Side-chain preferences of a nanobody at the helical face of a core-binding domain

The surface that the nanobody covers is a largely helical face of a core-binding (CB) domain-containing protein from Gammaproteobacteria. Leucine, valine and tyrosine side chains give it a nonpolar stretch, and glutamate, serine, threonine and asparagine offer polar groups alongside. Nothing here has been measured in the laboratory, and every structure and effect on binding is a computed prediction.

The target sequence is: MSTSSFLESIRHILRTKHYSIQTEKAYLLWIKRFIIFNQKRHPKDMGEEEASNYLTYLAVNRNVTSSTQNLALCAIVFMYKHVCERELIPS

The starting nanobody, of 114 residues, is: QVQLVESGGGLVQVGGSLRLSCVVSGSFFEYARVGWYRQAPGKRREMVADISNQGTTDYAGSVKGRFTISRDNAKKTSYLQMNNVKPEDTGVYYCRLTLLSEYWGQGTQVTVSS

Co-folded model of the target and the binder:
Amino acid sequence: MSTSSFLESIRHILRTKHYSIQTEKAYLLWIKRFIIFNQKRHPKDMGEEEASNYLTYLAVNRNVTSSTQNLALCAIVFMYKHVCERELIPS
Amino acid sequence: QVQLVESGGGLVQVGGSLRLSCVVSGSFFEYARVGWYRQAPGKRREMVADISNQGTTDYAGSVKGRFTISRDNAKKTSYLQMNNVKPEDTGVYYCRLTLLSEYWGQGTQVTVSS
Repeated sequence: MSTSSFLESIRHILRTKHYSIQTEKAYLLWIKRFIIFNQKRHPKDMGEEEASNYLTYLAVNRNVTSSTQNLALCAIVFMYKHVCERELIPS
Repeated sequence: QVQLVESGGGLVQVGGSLRLSCVVSGSFFEYARVGWYRQAPGKRREMVADISNQGTTDYAGSVKGRFTISRDNAKKTSYLQMNNVKPEDTGVYYCRLTLLSEYWGQGTQVTVSS
């Protein structure tokens, strides 16, 4: 599955769950950035180490706010919970 | 490879206090949710307390006001402070860590004596 096709599947799930357009745009942006940061590896082939490394990169190298970092975390957790069928953090 | 090690269990008198610790070897601790669960003999494992990566806590009704969960990200450790313990608090206490997958410790025994 291509990155573009994968991101469209996430968009569909976000819309089905009635997320706001603002949240949809933000989640897709952060998921795309996470994938690109990891050399376009498919999320099914990544895990906690990759997520942790990206979140640390955001805080240390990009100096994002804690709220921005948490938004990225929420997007990544959403992707794994609903698209990759992993058992993730309860809502 | 992630390891969770619980400690601080033991014998405690009814009405007493005990503090449990969960030390985590994973580099992702600061981003993960931590939960404390317990299992009494012949019963299912049940949630006791939970703390998000941002410090938001949740408690089982049976322990509200008596137990306090906390975390120290620098030490990669979660604590469960157990006050005013009751016989019903007897069981094996497990630490649970979740980010993308879930991880469990091996447990620590707490026994409340009258």

Residues are numbered sequentially along each chain, without an antibody numbering scheme, and all substitutions are in the binder. At the start, Phe28 of CDR1 rests against target Glu48, while Tyr31 lies against target Ser52 and Leu55 and hydrogen-bonds to both the side chain and backbone of Thr56. In CDR2, Asn53 and Gln54 bond to target Asn70. CDR3 gathers around target Glu48 through Leu99, Leu100, Ser101 and Tyr103, with Leu100 also reaching target Gly47, Val77 and Tyr80. Each mutant is built from and compared with the reference, the best design so far, which is initially the starting nanobody.

Tyr31His has a much lower predicted affinity than the reference. Histidine still lies against target Ser52 and Leu55 and keeps a hydrogen bond to Thr56, but the bond to that residue's backbone is gone. The shorter imidazole probably cannot match the reach of the tyrosine ring and its hydroxyl.

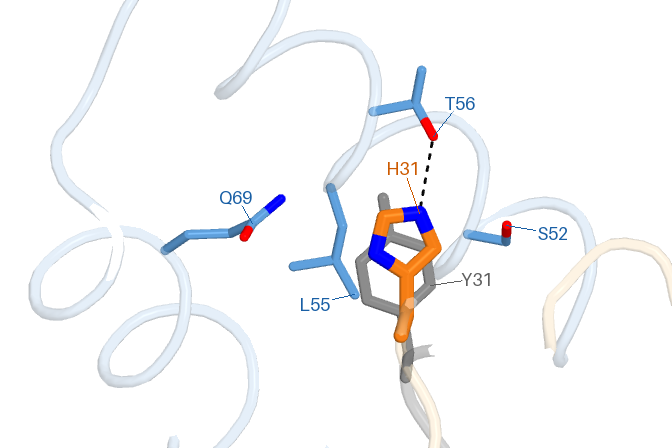
Tyr31His beside target Ser52, Leu55, Thr56 and Gln69, with the old side chain gray, the new one orange and target residues blue. In every panel, a dashed line is a polar contact in that particular model; the text counts only contacts that most of the models share.

Phe28Tyr+Leu100Gln also lowers predicted affinity sharply. The complex cannot be modelled reliably, so only the former contacts offer guidance. Tyrosine adds a hydroxyl to the ring beside target Glu48, and glutamine brings an amide to where leucine met target Val77 and Tyr80. Burying that amide could be costly, although the two effects cannot be separated.

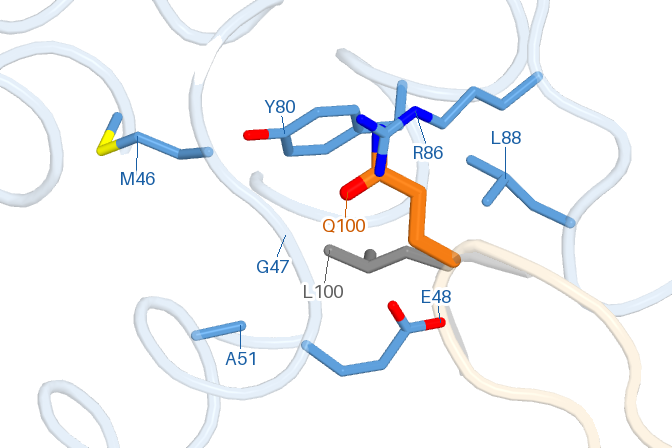
Leu100Gln, overlaid on the reference pose, near target Gly47, Glu48 and Tyr80.

With Tyr31Met+Tyr103Gln, predicted affinity is far lower, and the binder's position becomes uncertain. Methionine has no hydroxyl to offer target Thr56, and glutamine lacks the ring that Tyr103 laid against target Glu48. Two separate parts of the interface may therefore weaken at once.

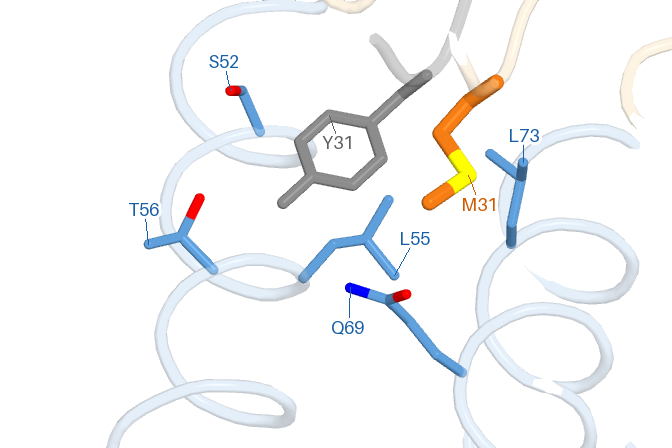
Tyr31Met with target Ser52, Leu55 and Thr56.

Phe28Lys+Gln54Tyr gives a large fall in predicted affinity and no dependable structure. Lysine might seem a natural partner for target Glu48, but it gives up a flat contact surface, while tyrosine replaces the amide that bonded to target Asn70. Any attraction between the charges appears insufficient to offset the losses.

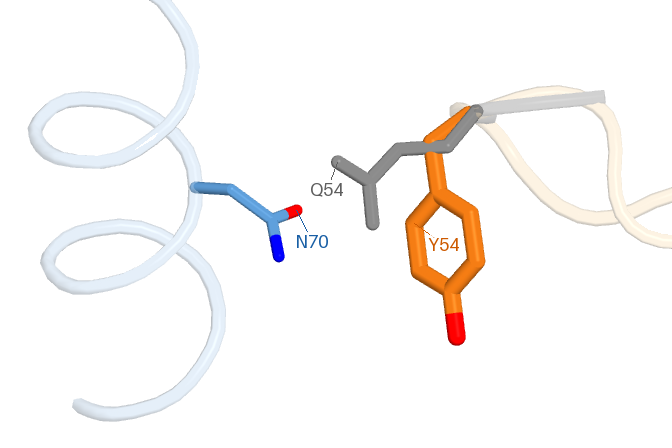
Tyr at binder position 54 (Gln54Tyr), overlaid on the reference pose, beside target Asn70.

For Phe28Leu+Leu100Tyr, the predicted affinity is again much lower. Both positions stay largely hydrophobic, yet no convincing binding mode emerges. Shape may matter as much as polarity, since leucine offers target Glu48 less surface and tyrosine may be too long for the space by target Gly47 and Val77.

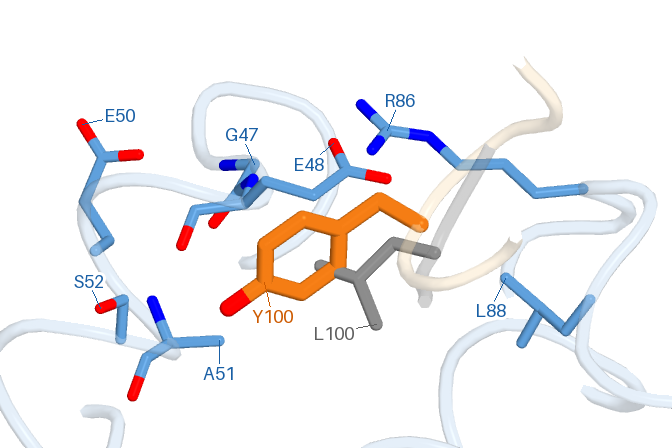
Leu100Tyr, overlaid on the reference pose, near target Gly47, Glu48 and Ala51.

Asn53Asp+Leu100Thr falls far below the reference in predicted affinity, with its placement unresolved. Aspartate removes a hydrogen-bond donor and adds a charge next to target Asn70. Threonine is shorter and more polar than leucine, and would probably cover target Val77 and Tyr80 poorly.

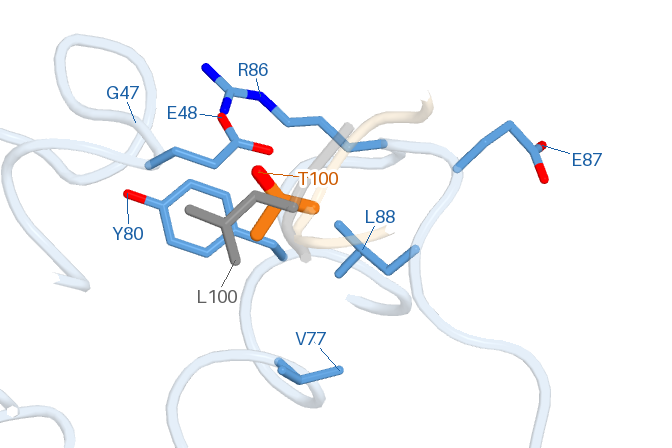
Leu100Thr, overlaid on the reference pose, near target Glu48, Val77 and Tyr80.

Asp58Asn+Leu99Phe has a higher predicted affinity and becomes the reference. Whereas Leu99 touched only target Glu48, phenylalanine also reaches target Ala51, Leu55, Leu73 and Val77, a nonpolar patch well suited to an aromatic ring. Binder Tyr31 gains contact with target Leu73, though Leu100 loses its backbone hydrogen bond to target Glu48. Position 58 in CDR2 makes no lasting contact before or after. The ring is thus the likelier source of the gain, but neither substitution is tested alone and both are carried forward.

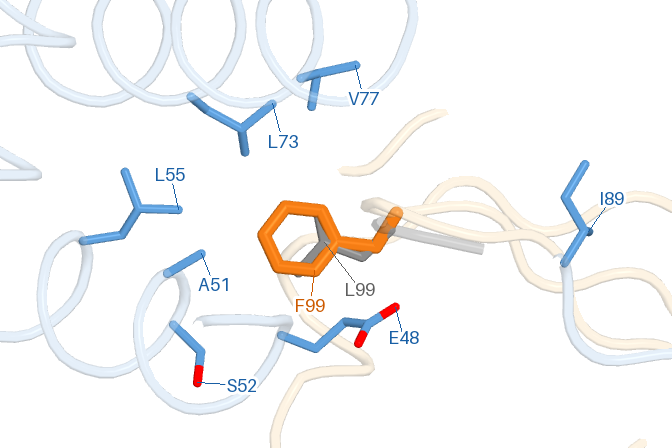
Leu99Phe among target Glu48, Ala51, Leu55, Leu73 and Val77.

Asn53Trp raises predicted affinity further and is adopted into the reference. In the preceding model, Asn53 only grazes target Asn70 and Leu73. Tryptophan spreads across both, extends to target Gln69 and hydrogen-bonds to Asn70, while binder Gln54 gives up its own bond to that residue. An indole combines a broad nonpolar face with a donor group, which plausibly suits a site where a leucine adjoins amide side chains.

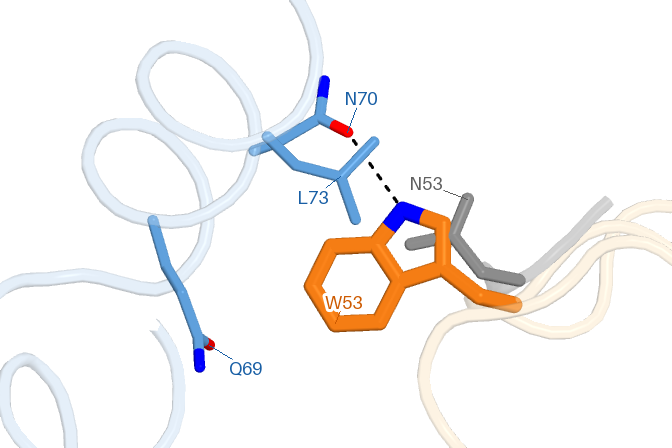
Asn53Trp with target Gln69, Asn70 and Leu73.

Under Tyr31Phe+Leu100Arg, predicted affinity drops steeply and the binding geometry is left in doubt. Phenylalanine keeps the ring at position 31 but lacks the hydroxyl for bonding to target Thr56. Arginine brings a long, charged side chain to the area by target Val77 and Tyr80. Either could be responsible, so the value of the hydroxyl is not isolated.

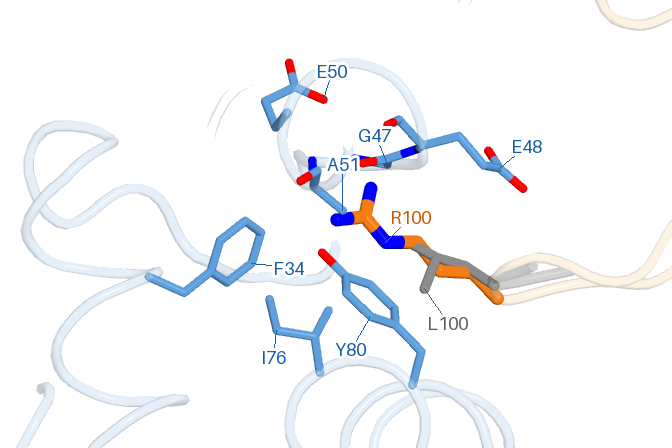
Leu100Arg, overlaid on the reference pose, near target Glu48, Ile76 and Tyr80.

Phe28Trp leaves predicted affinity essentially unchanged, and the reference keeps phenylalanine. The indole rests against target Glu48 as the smaller ring did, without acquiring another partner. The position evidently has room for a larger aromatic group, but size alone brings no clear benefit.

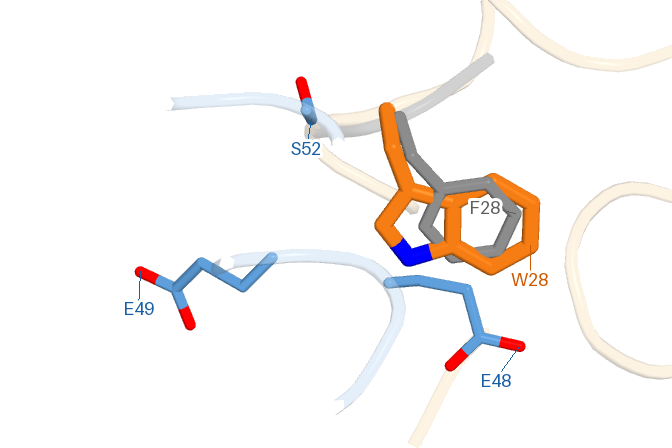
Phe28Trp beside target Glu48, Glu49 and Ser52.

Tyr31Ile+Leu100Phe is predicted to have much lower affinity, and its model is too uncertain to read. Isoleucine cannot reproduce the side-chain hydrogen bonding to target Thr56. A rigid ring may also fit less well than leucine between target Gly47 and Tyr80, although the change at position 31 could account for the loss by itself.

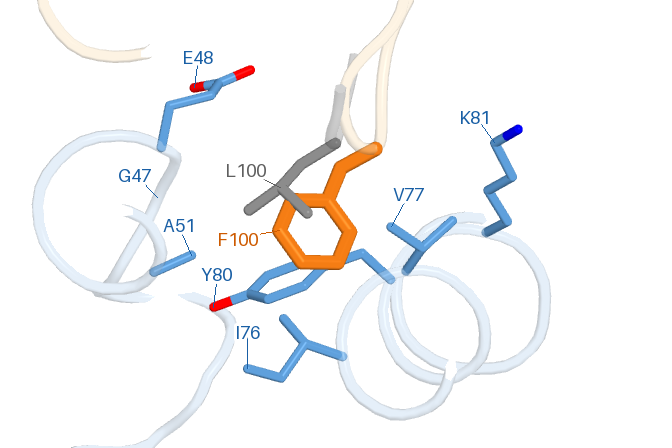
Leu100Phe, overlaid on the reference pose, near target Gly47, Val77 and Tyr80.

Phe28Asn+Leu100His likewise brings a large reduction in predicted affinity, without a settled arrangement of the chains. Both substitutions exchange a hydrophobic side chain for a more polar one. The likely cost is poorer coverage of target Glu48 and of the neighboring Val77 and Tyr80.

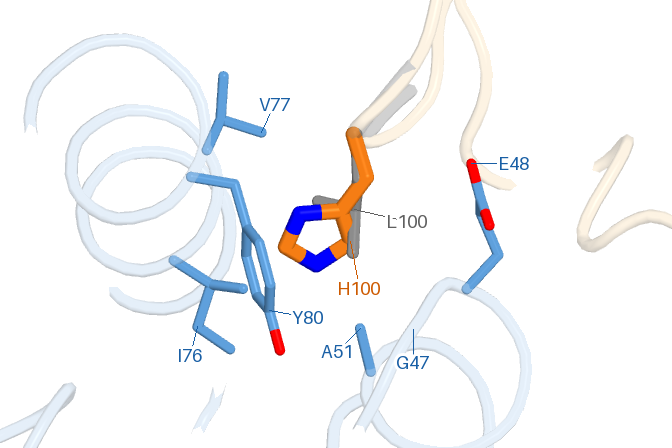
Leu100His, overlaid on the reference pose, near target Glu48, Val77 and Tyr80.

In Tyr31Arg+Leu100His, predicted affinity is far lower too, and no trustworthy complex is obtained. Arginine can donate hydrogen bonds, but its flexible, charged chain is probably a poor replacement for a ring lying against target Leu55 and Leu73. The accompanying histidine, again in place of the leucine by target Val77, prevents a firm attribution.

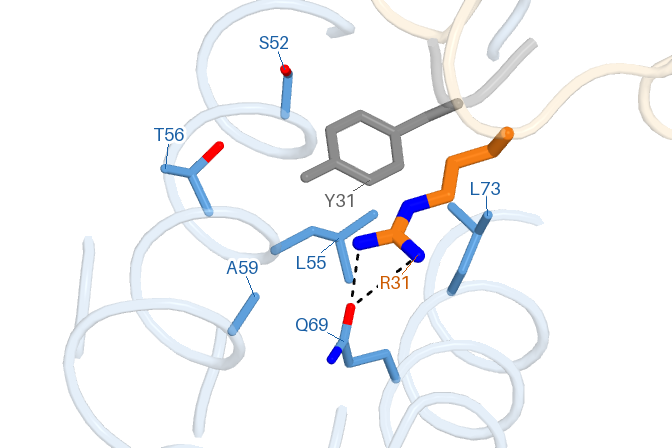
Tyr31Arg with target Leu55, Thr56, Gln69 and Leu73.

Tyr31Leu+Trp53Thr lowers predicted affinity greatly. The new contacts cannot be assigned, but the mutant removes both of the rings that met target Leu73 from CDR1 and CDR2. Leucine has no polar group for target Thr56, and threonine is presumably too small to span target Gln69, Asn70 and Leu73.

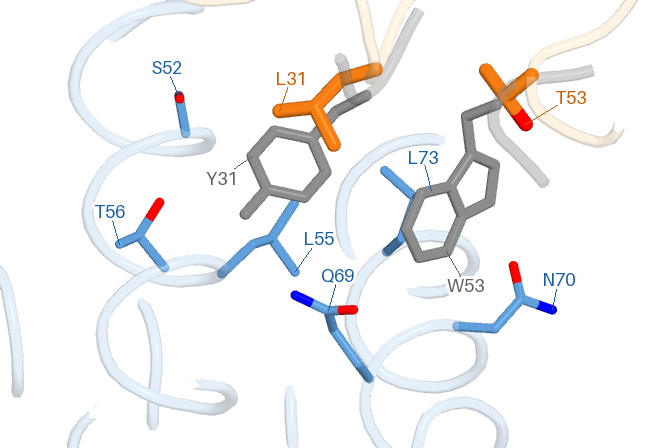
Tyr31Leu+Trp53Thr with target Leu55, Thr56, Gln69, Asn70 and Leu73.

Tyr31Asp+Ser101Gly yields a much lower predicted affinity and an ill-defined interface. Aspartate would put a short, charged group near target Leu55 and Leu73. Ser101 bonds to target Glu48 through its backbone, which glycine could do in principle, though the added flexibility may loosen CDR3.

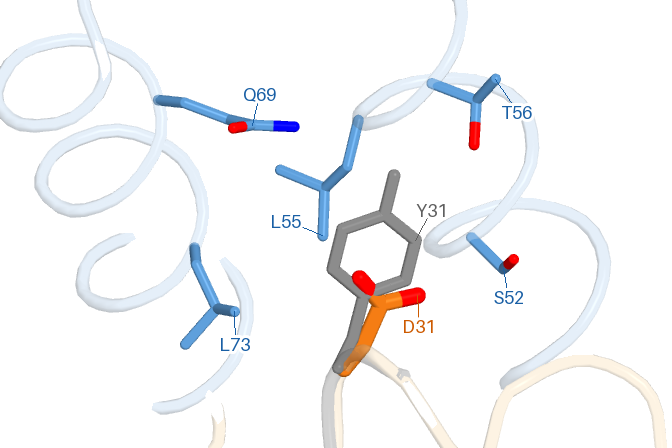
Tyr31Asp, overlaid on the reference pose, near target Ser52, Leu55 and Thr56.

For Phe28Trp+Glu30Gln, predicted affinity is higher, and the pair enters the reference. Trp28 now reaches target Glu49 as well as Glu48. Gln30 brushes target Thr56, where the glutamate had no stable partner, and binder Tyr31 gains a hydrogen bond to target Gln69. Because Phe28Trp alone made little difference on the same background, the gain seems to require Glu30Gln, by itself or together with the tryptophan. Its slight contact hardly explains this, but removing a negative charge from a loop that faces target glutamates may ease repulsion.

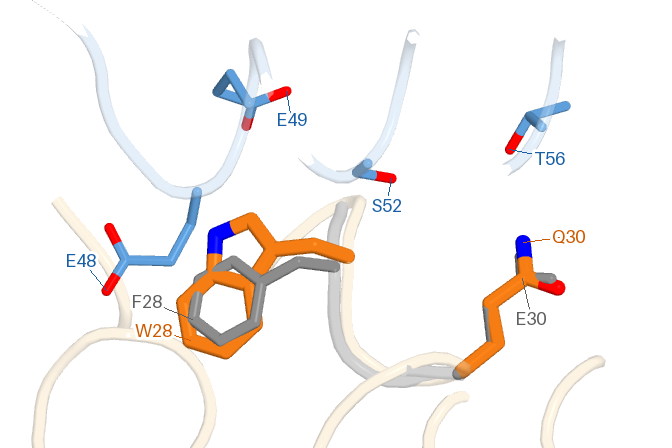
Phe28Trp+Glu30Gln with target Glu48, Glu49, Ser52 and Thr56.

Tyr31Lys+Phe99Tyr has far lower predicted affinity, and the nanobody can no longer be placed with assurance. Lysine removes the phenol that bonded to target Thr56 and Gln69, while tyrosine brings a hydroxyl to the patch around target Ala51 and Val77. Both original rings touched target Leu55 and Leu73, so the disturbances may compound.

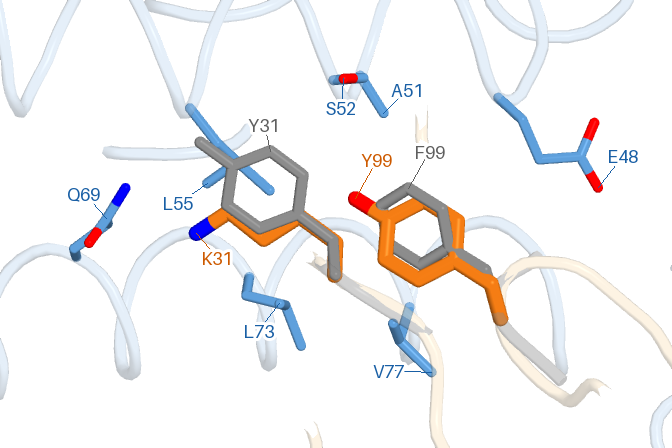
Tyr31Lys+Phe99Tyr, overlaid on the reference pose, near target Ala51, Leu55, Gln69, Leu73 and Val77.

Phe99Tyr on its own is enough to make predicted affinity much lower. The ring stays against target Glu48, Leu55 and Leu73 and gains a hydrogen bond to the backbone of target Ser52, but it leaves Ala51 and Val77. Binder Tyr31 also loses its contacts with target Gln69 and Leu73. New bonds from binder Gln54 to the target Ser66 backbone, and from binder Ser101 to target Glu48, do not compensate. Accommodating the hydroxyl apparently shifts the ring out of its nonpolar seat, so a mutant can gain hydrogen bonds and still fare worse.

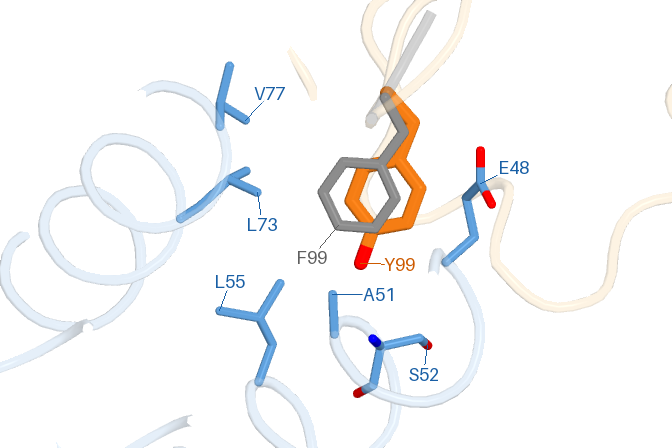
Phe99Tyr among target Glu48, Ala51, Ser52, Leu55, Leu73 and Val77.

The best design overall therefore carries Phe28Trp+Glu30Gln+Asn53Trp+Asp58Asn+Leu99Phe. Its predicted affinity is much higher than that of the starting nanobody, and its interface is modelled with confidence.

Its sequence is: QVQLVESGGGLVQVGGSLRLSCVVSGSWFQYARVGWYRQAPGKRREMVADISWQGTTNYAGSVKGRFTISRDNAKKTSYLQMNNVKPEDTGVYYCRLTFLSEYWGQGTQVTVSS

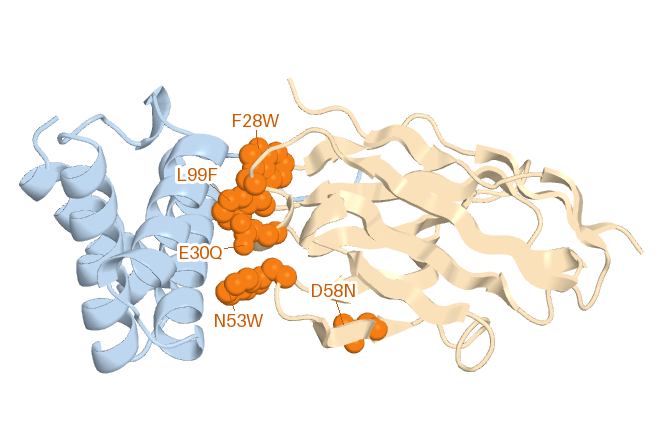
The final complex, with the target pale blue, the binder pale orange and side chains that differ from the start as orange spheres.

The final model also contains peripheral contacts that no substitution probes. Binder Ser27 hydrogen-bonds to target Glu49, and binder Arg96 to the backbone of target Leu88. Target Pro90 is met by binder Arg96, Glu102 and the framework residue Trp104.

Taken together, the predictions favor a group of large rings around target Leu55 and Leu73, each matched to its surroundings. Position 99 is best served by phenylalanine, which covers the nonpolar patch out to target Ala51 and Val77. Position 31 favors tyrosine, whose ring meets the leucines while its hydroxyl can engage target Thr56 and Gln69. Position 53 favors tryptophan, giving both coverage and a hydrogen bond at target Asn70. Near target Glu48 and Glu49, the preferred CDR1 combines an aromatic residue at position 28 with neutral glutamine at 30. Leu100 is best retained against target Val77 and Tyr80, along with Ser101 and Tyr103 at target Glu48, although these are only ever replaced together with another residue. The changes to avoid are a hydroxyl on the ring at 99, any of the tested replacements for Tyr31 and, less certainly, polar, charged or bulkier side chains at 100.